# Shaping an antibody Fv against ribosome hibernation promoting factor

A tyrosine at the start of a helix, the only one in the site considered here, is a useful landmark on ribosome hibernation promoting factor from Pelagicoccus. The site also takes in nearby loops, part of a strand and another helix that mixes charged, polar and hydrophobic side chains. Every effect on binding described below comes from a computed assessment of a modelled structure, not from an experiment.

Target sequence: MNRIIISCNHFEITDSIKSFVHMKFRRLFHHYEDMIRIRVELTLDSGKASEKRFQARALIELRGPDIVANAESENAYAALDAIFDKAERQLRHRVRLARHKRERVIHRLRRSARMPRAFRQLLPA

Starting Fv: VH: QVQLVQSGAEVKKPGASVKLSCKASGYEFTYFGLHWVRQAPGQSLEWLGWIDPEDGKTQYSQKFQDRVTITRDTSARTSYMELSSLRSGDTAVYFCARGEYFPDKKESGYWGKGTLVTVSS VL: DIQMTQSPDSLAVSLGERATINCKSSQSLYDILFGGYALAWYQQKPGQPPKVLIYWASKRASGVPDRFSASGSGTDFTLTISSLQAADVAVYYCHQSLQKPLTFGQGTKVEIK

A model of the two together, with the target as the first chain:
């Protein structure tokens, strides 16, 4: 089952690009177990200045809101590196926020520890 | 660790066919293309063709395209190369090699140990 | 097809001295997707598969000693062994991976004088 989908616009995908994307982006699944899919799009726009001629986009499909990362560069691999770094940072931030929110909920439940014993079984140890 | 394990040496007569295997381990088989390259005694390396294990798409050297067939079995993580209508000039060591992983250059240079094919009457 | 031509065909060098191998391609090896040159150098000892030393024209592969260096651009490339050692006796190949069919130079045999 391939949960990483790659598309290239205005040039043909190569073995090296496929290998790079798979090897690099598979690591994002370590950050978020409910990740659905990663879509990576790479576009060559020869009408732009050389430093912007490769455009990369990553769409990280999650149970919650998706993560989108965009970057431009003079070469394909640099653009892919940039969207990976951006996506990784956003994903780590999302995971931290979710954990913090969950910890606040647990803290509030524990502050109201006067609730009946039956409800306490729902609290983590 | 990445390994490409190739089948054993073969002795064939002219006009026969040979089918060699290359079993991959230590990485995701469908993430990398596989190349087949040969080397006749005392000669340079000669590219025969390539396969994408994901979909089975191939490209062949024009010199060999009428005689070479490259296939794969994804469940066995194995590529096969068949060369038909053998002649004495086909005596060589046949290598499989994993495609390059760019720009992570530390993931380059994985070759099988080679399979000697001897064609003699 | 891209033709790869090495010089010299063989080279005898005293231990500790410099060895230099040249490679020319019939057309530029510049890879627009990578932004560099799709040229590698391989070392091959008898009975072994080739071992990559240099890729992208100038980058040493993992575990390759500092005495190996390479440079070049366009169609002209050079491999240098700054201080030849006994372990460096081998045949060296340049290799282009810009386009299929992948092609190799004819090889340069390096020996100790």
């Amino acid at each position: 089952m391939n949960r990483i989908i790659i598309s290239c616009n205005h040039f043909e995908i190569t073995d090296s690009i496929k290998s790079f994307v798979h090897m690099k982006f598979r690591r994002l699944f370590h950050h978020y177990e409910d990740m659905i899919r990663i879509r990576v799009e790479l576009t060559l726009d020869s009408g732009k200045a050389s430093e912007k001629r490769f455009q990369a986009r990553a769409l990280i499909e999650l149970r919650g809101p998706d993560i989108v990362a965009n970057a431009e560069s003079e070469n394909a691999y640099a653009a892919l590196d940039a969207i990976f770094d951006k996506a990784e940072r956003q994903l780590r931030h999302r995971v931290r926020l979710a954990r913090h929110k969950r910890e606040r909920v647990i803290h509030r439940l524990r502050r109201s520890a006067r609730m009946p014993r039956a409800f306490r079984q729902l609290l983590p140890a | 660790q990445v390994q490409l394990v190739q089948s054993g040496a073969e002795v064939k007569k002219p006009g026969a066919s040979v089918k060699l295997s290359c079993k991959a381990s230590g990485y995701e088989f469908t993430y990398f293309g596989l190349h087949w390259v040969r080397q006749a005694p005392g000669q340079s390396l000669e590219w025969l063709g390539w396969i994408d294990p994901e979909d089975g798409k191939t490209q062949y050297s024009q010199k060999f395209q009428d005689r070479v067939t490259i296939t794969r079995d994804t469940s066995a993580r194995t590529s096969y190369m068949e060369l038909s209508s053998l002649r004495s000039g086909d005596t060589a060591v046949y290598f499989c090699a994993r495609g390059e992983y760019f720009p992570d250059k530390k993931e380059s240079g994985y070759w099988g140990k080679g399979t000697l094919v001897t064609v003699s009457s | 097809d891209i033709q790869m031509t090495q010089s010299p065909d063989s080279l005898a060098v005293s231990l500790g001295e410099r060895a230099t191998i040249n490679c020319k391609s019939s057309q530029s090896l510049y890879d627009i997707l990578f932004g560099g040159y799709a040229l590698a150098w391989y070392q091959q000892k008898p009975g072994q598969p080739p071992k990559v030393l240099i890729y992208w024209a100038s980058k040493r592969a993992s575990g390759v000693p500092d005495r190996f260096s390479a440079s070049g651009s366009g169609t002209d490339f050079t491999l240098t062994i700054s201080s030849l050692q006994a372990a460096d006796v081998a045949v060296y190949y340049c290799h282009q991976s810009l386009q299929k069919p992948l092609t190799f130079g004819q090889g340069t045999k390096v020996e100790i004088k």

Numbering runs sequentially along each chain and follows no antibody scheme. Binder residues are marked heavy or light. Each trial modifies the reference, meaning the best design so far. At first this is the starting Fv, which cannot be placed on the target with confidence.

## 1. Heavy F102Y and light S97D

Together, heavy F102Y and light S97D are predicted to stabilize the complex greatly. A defined pose emerges, with heavy Y102 in CDR-H3 resting against target Y77, a natural pairing of aromatic rings. Light D97 in CDR-L3 finds no lasting partner on the target. That points toward the tyrosine, although this trial cannot separate the replacements. Both enter the new reference.

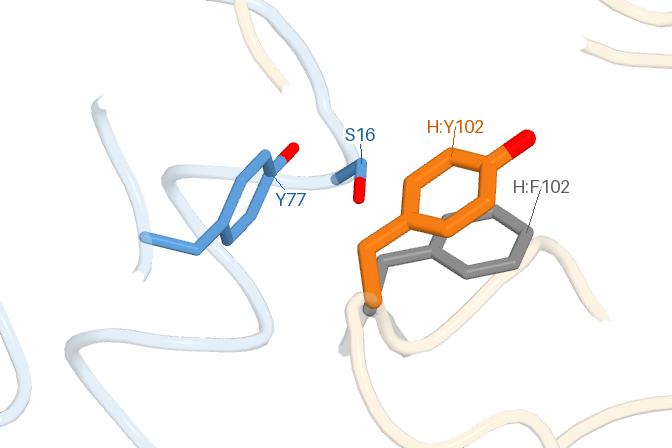
Heavy F102Y is shown with target S16 and Y77, with the old side chain gray, the new one orange and target residues blue. Only one of the repeated predictions is pictured each time, with dashes for its possible hydrogen bonds; some don't hold up in repeat predictions, and the text doesn't count them.

## 2. Heavy Y102L

Heavy Y102L scores far below the reference and is dropped. Leucine remains hydrophobic but has neither the hydroxyl nor the ring of the tyrosine that meets target Y77, and the pose becomes uncertain. Hydrophobicity alone seems insufficient here.

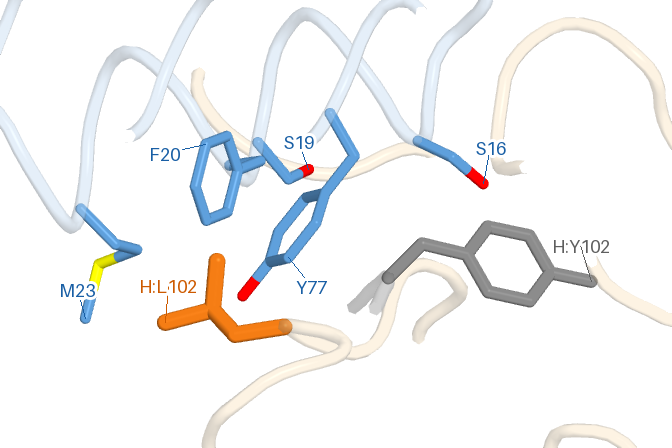
Heavy Y102L is shown with target S16, S19, F20, M23 and Y77.

## 3. Heavy F32Y

With heavy F32Y, the Fv is predicted to bind far worse, so the reference stands. Heavy F32 in CDR-H1 lies against target S19 and M23, whereas the variant has no reliable placement. The added hydroxyl may crowd the helix or be buried without a partner.

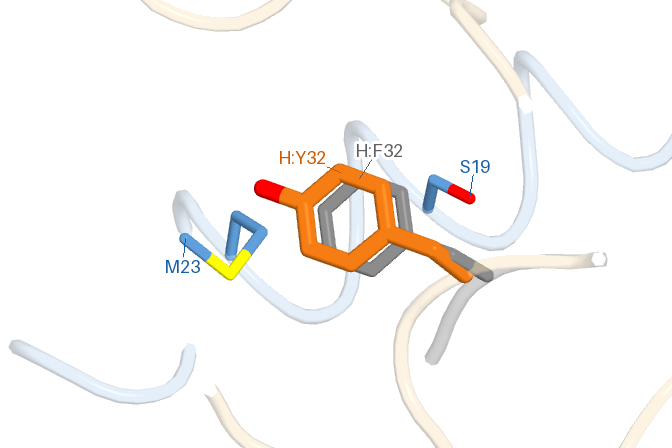
Heavy F32Y, overlaid on the earlier pose, appears beside target S19 and M23.

## 4. Light I32D and L33I

The pair light I32D and L33I underperforms severely in silico and is set aside. In the reference CDR-L1, light I32 leans on target R53. Light L33 nestles among target F11, I17 and F54, and its main chain hydrogen-bonds to that of target A76.

The variant loses its defined pose. Aspartate could in principle pair with arginine but sacrifices nonpolar surface, and isoleucine branches closer to the backbone than leucine. Either change might spoil the fit.

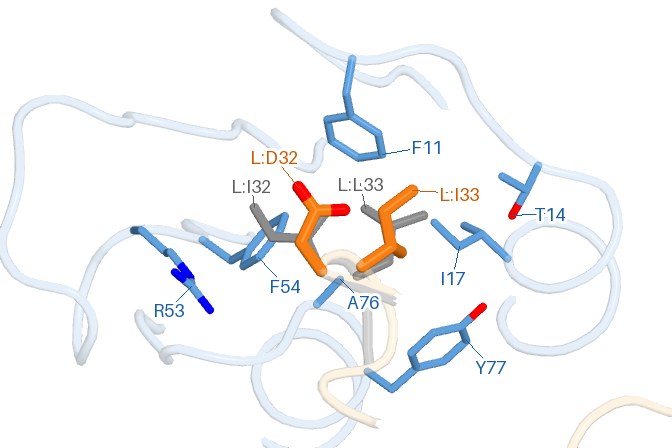
Light I32D and L33I are overlaid on the earlier pose, among target residues including F11, I17, R53, F54 and A76.

## 5. Heavy Y102F

The reversion heavy Y102F is predicted to destabilize the complex sharply, and tyrosine stays. Without the hydroxyl, the pose that brings this ring against target Y77 is no longer dependable. Because light D97 is still present, it cannot produce the first trial's gain by itself. The hydroxyl evidently matters, though the contacts do not show why.

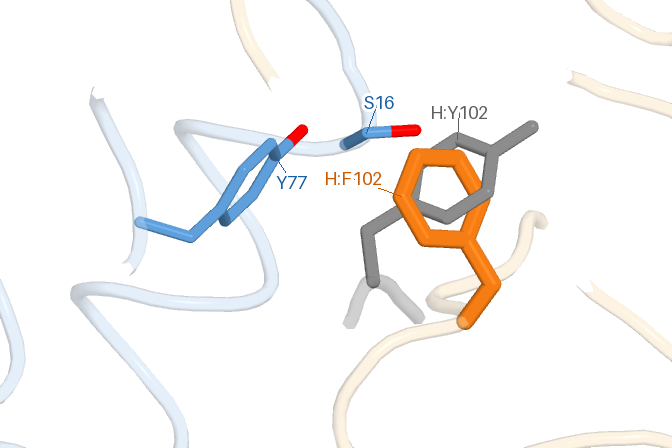
Heavy Y102F is drawn with target S16 and Y77.

## 6. Heavy Y31L and light L33E

Combining heavy Y31L with light L33E gives a design that scores far below the reference, and neither is kept. Heavy Y31 in CDR-H1 covers target H22, M23 and R26, with a backbone hydrogen bond to target S19. The variant has no trustworthy pose. Leucine may cover that helix less well, and glutamate would put a charge among hydrophobic target F11, I17 and F54, but their shares of the loss are unknown.

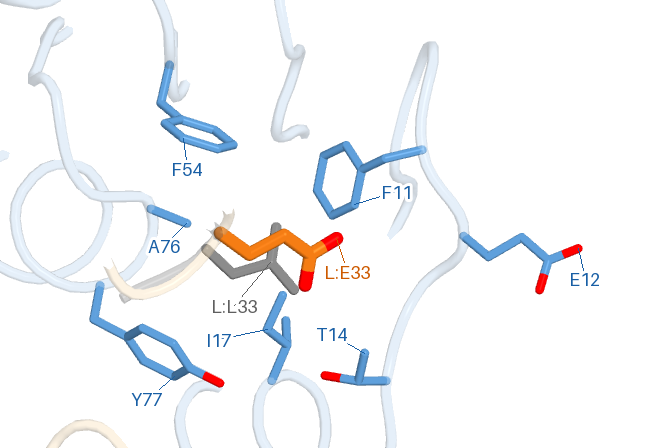
Light L33E is overlaid on the earlier pose, with target residues including F11, I17, F54 and A76.

## 7. Heavy D52W

Heavy D52W is predicted to bind better and joins the reference. In CDR-H2, the aspartate's salt bridge to target K18 gives way to tryptophan lying against target D15 and K18. Heavy E54 also loses its salt bridge to that lysine.

Charged side chains have nonpolar stems, and exposed ion pairs compete with water. A broad indole ring may therefore gain more by covering these residues than the acids gain by pairing with the lysine.

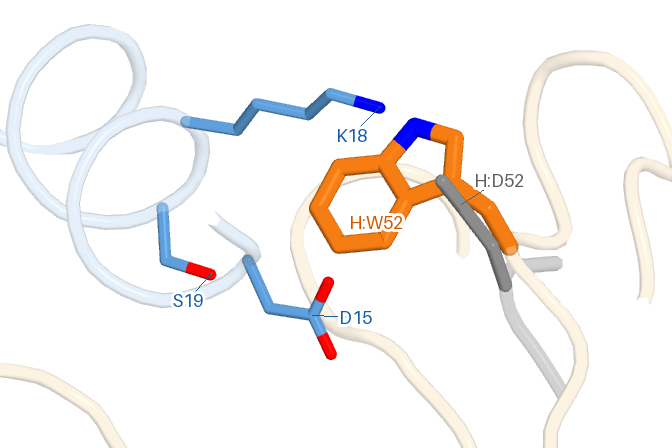
Heavy D52W is shown with target D15, K18 and S19.

## 8. Heavy W52N and Y102R

Heavy W52N with heavy Y102R underperforms in silico, leaving the reference in place. Heavy N52 hydrogen-bonds to target K18, as the backbone of heavy T30 now does, but the tryptophan's packing is gone. Heavy R102 keeps the contact that tyrosine has with target S16 in the reference, yet loses target Y77. The new hydrogen bonds apparently fail to repay the loss of aromatic packing at one or both positions.

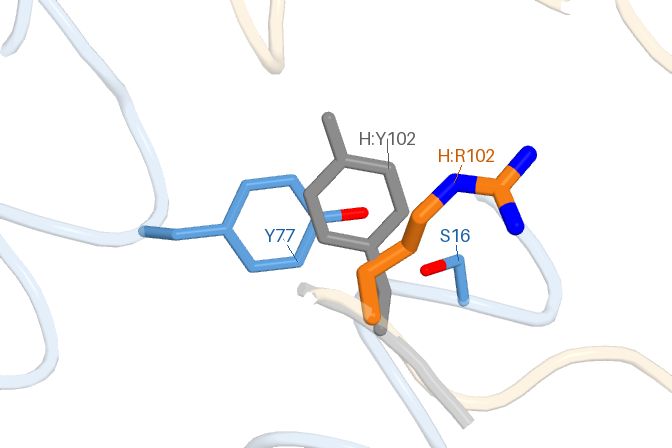
Heavy Y102R appears with target S16 and Y77.

## 9. Heavy Y101N

The replacement heavy Y101N is predicted to destabilize the complex and is not retained. This CDR-H3 tyrosine spans target S19, F20 and M23, while asparagine reaches only the serine. A short polar side chain probably leaves the hydrophobic part of the helix less well covered.

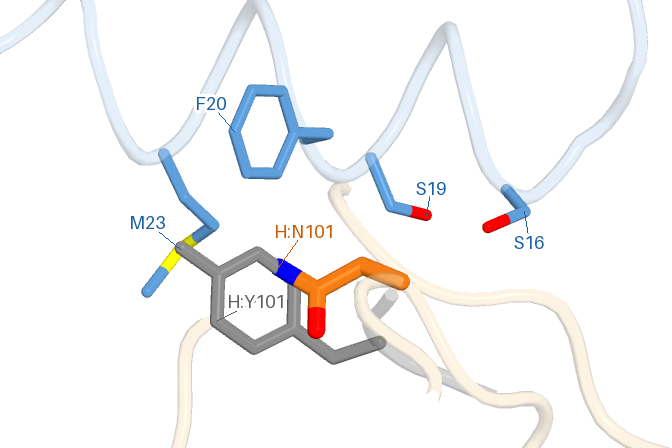
Heavy Y101N is drawn with target S16, S19, F20 and M23.

## 10. Heavy Y31F and light F34G

Heavy Y31F plus light F34G outperforms the reference in silico, and both are carried forward. Heavy F31 preserves the packing against target H22, M23 and R26 and the backbone bond to target S19, so these need no hydroxyl. In CDR-L1, light G34 only grazes target N75 and Y77, where phenylalanine makes a backbone hydrogen bond and a packing contact, respectively.

Elsewhere, heavy E28 gains a salt bridge to target R26, and heavy Y102 a backbone hydrogen bond to target S16. The Fv may settle differently along the helix, but neither replacement can be credited alone.

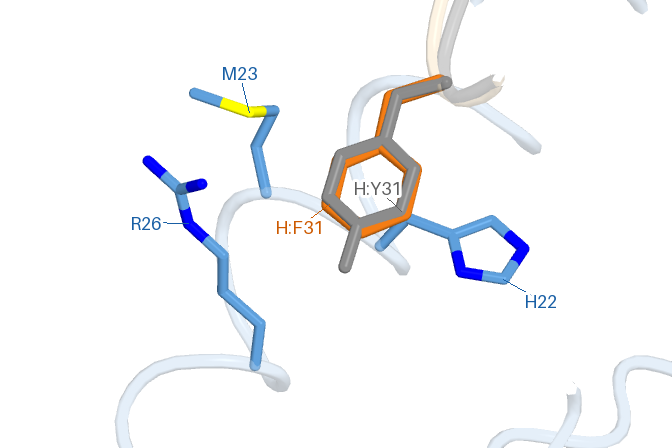
Heavy Y31F is shown with target H22, M23 and R26.

## 11. Heavy F31I and F32W

A design carrying heavy F31I and F32W is predicted to bind worse, so both phenylalanines remain. Heavy I31 keeps the other contacts of its position but falls short of target R26, and heavy W32 still meets target S19 and M23. Salt bridges vanish between heavy E28 and target R26 and between light K100 and target D15. Shorter reach at one position or extra bulk at the other may shift the whole Fv.

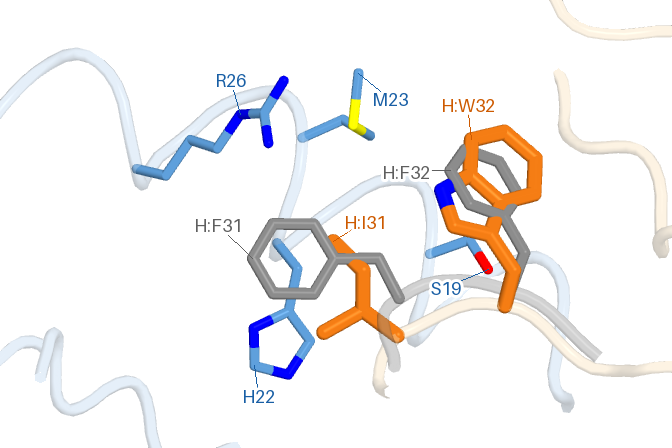
Heavy F31I and F32W appear with target S19, H22, M23 and R26.

## 12. Heavy W52V and E100I

Heavy W52V and E100I together score far below the reference and are discarded. No convincing pose remains. Valine is probably too small to cover target D15 and K18 as tryptophan does. Heavy E100 merely brushes target S16, but replacing it could alter the shape of CDR-H3, so the cause stays open.

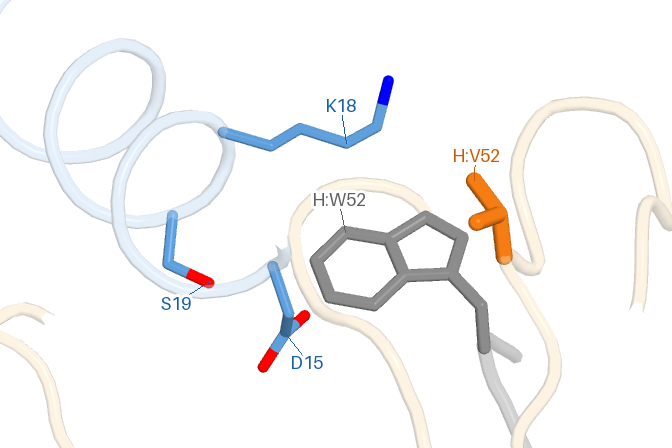
Heavy W52V is drawn with target D15, K18 and S19.

## 13. Heavy F31M and light Y30T

Heavy F31M with light Y30T is predicted to destabilize the complex strongly, and the reference is unchanged. Methionine reproduces the phenylalanine's contacts, but light T30 in CDR-L1 loses the tyrosine's hydrogen bond to target R53. Light I32 also parts from that arginine, and heavy W52 from target D15. Suspicion falls on the shortened light-chain residue, although the pair does not isolate it.

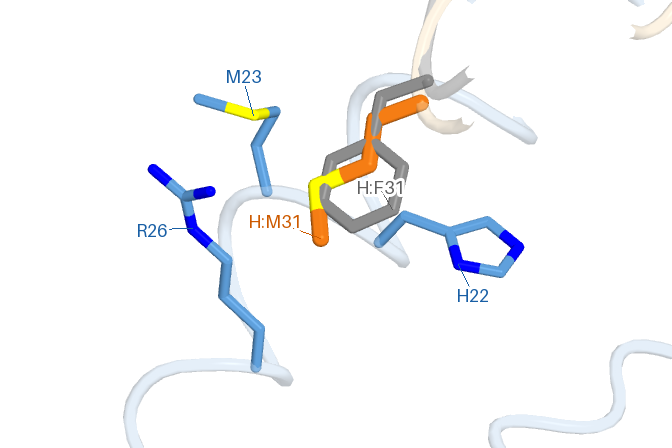
Heavy F31M is shown with target H22, M23 and R26.

## 14. Heavy Y102F and light G35F

With heavy Y102F and light G35F, predicted binding is far worse, and neither is adopted. Heavy F102 loses target Y77 and the backbone bond to target S16, which it now only skims. In CDR-L1, light F35 makes as little contact with target N75 as glycine does, though light G34 gains a backbone hydrogen bond there. The result agrees with trial 5, but the added light-chain bulk may contribute.

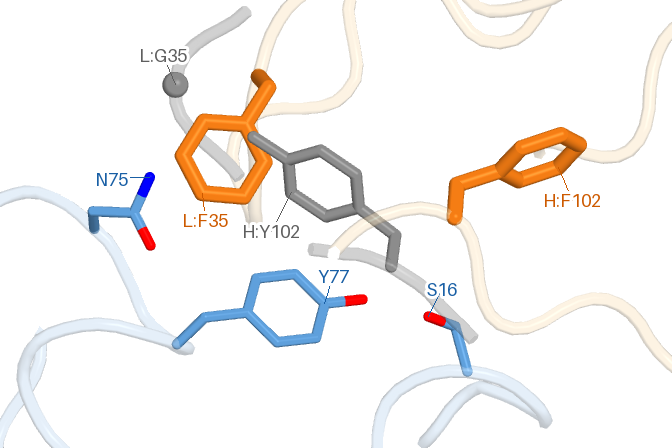
Heavy Y102F and light G35F appear with target S16, N75 and Y77.

## The resulting design

The best design is that of trial 10, carrying heavy Y31F, D52W and F102Y with light F34G and S97D. It scores far above the start, and its modelled interface is of moderate confidence.

Final Fv: VH: QVQLVQSGAEVKKPGASVKLSCKASGYEFTFFGLHWVRQAPGQSLEWLGWIWPEDGKTQYSQKFQDRVTITRDTSARTSYMELSSLRSGDTAVYFCARGEYYPDKKESGYWGKGTLVTVSS VL: DIQMTQSPDSLAVSLGERATINCKSSQSLYDILGGGYALAWYQQKPGQPPKVLIYWASKRASGVPDRFSASGSGTDFTLTISSLQAADVAVYYCHQDLQKPLTFGQGTKVEIK

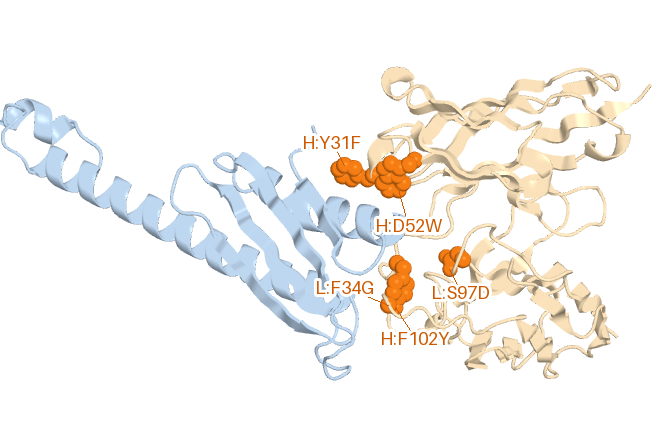
The whole final complex has the target in pale blue, the binder in pale orange and side chains that differ from the start as orange spheres.

## What this target wants from a binder

The predictions favor aromatic side chains along the target's helices. Single replacements support tyrosine at heavy 102 against target Y77, tyrosine at heavy 101 over target F20 and M23, phenylalanine at heavy 32 beside target S19 and M23, and tryptophan at heavy 52 across target D15 and K18. At heavy 31, either phenylalanine or tyrosine reaches from target H22 to R26.

Paired replacements suggest, less firmly, keeping light L33 against target F11 and F54, and light Y30 and I32 against target R53. Polar contacts complete the model but are not tested directly: heavy E28 pairs with target R26, while heavy W50 and light K100 engage target D15.

The predictions disfavor removing the hydroxyl at heavy 102 or adding one at heavy 32. Designs that exchange the heavy-chain rings for nonaromatic side chains, or put acids at light 32 or 33, also fare worse in silico.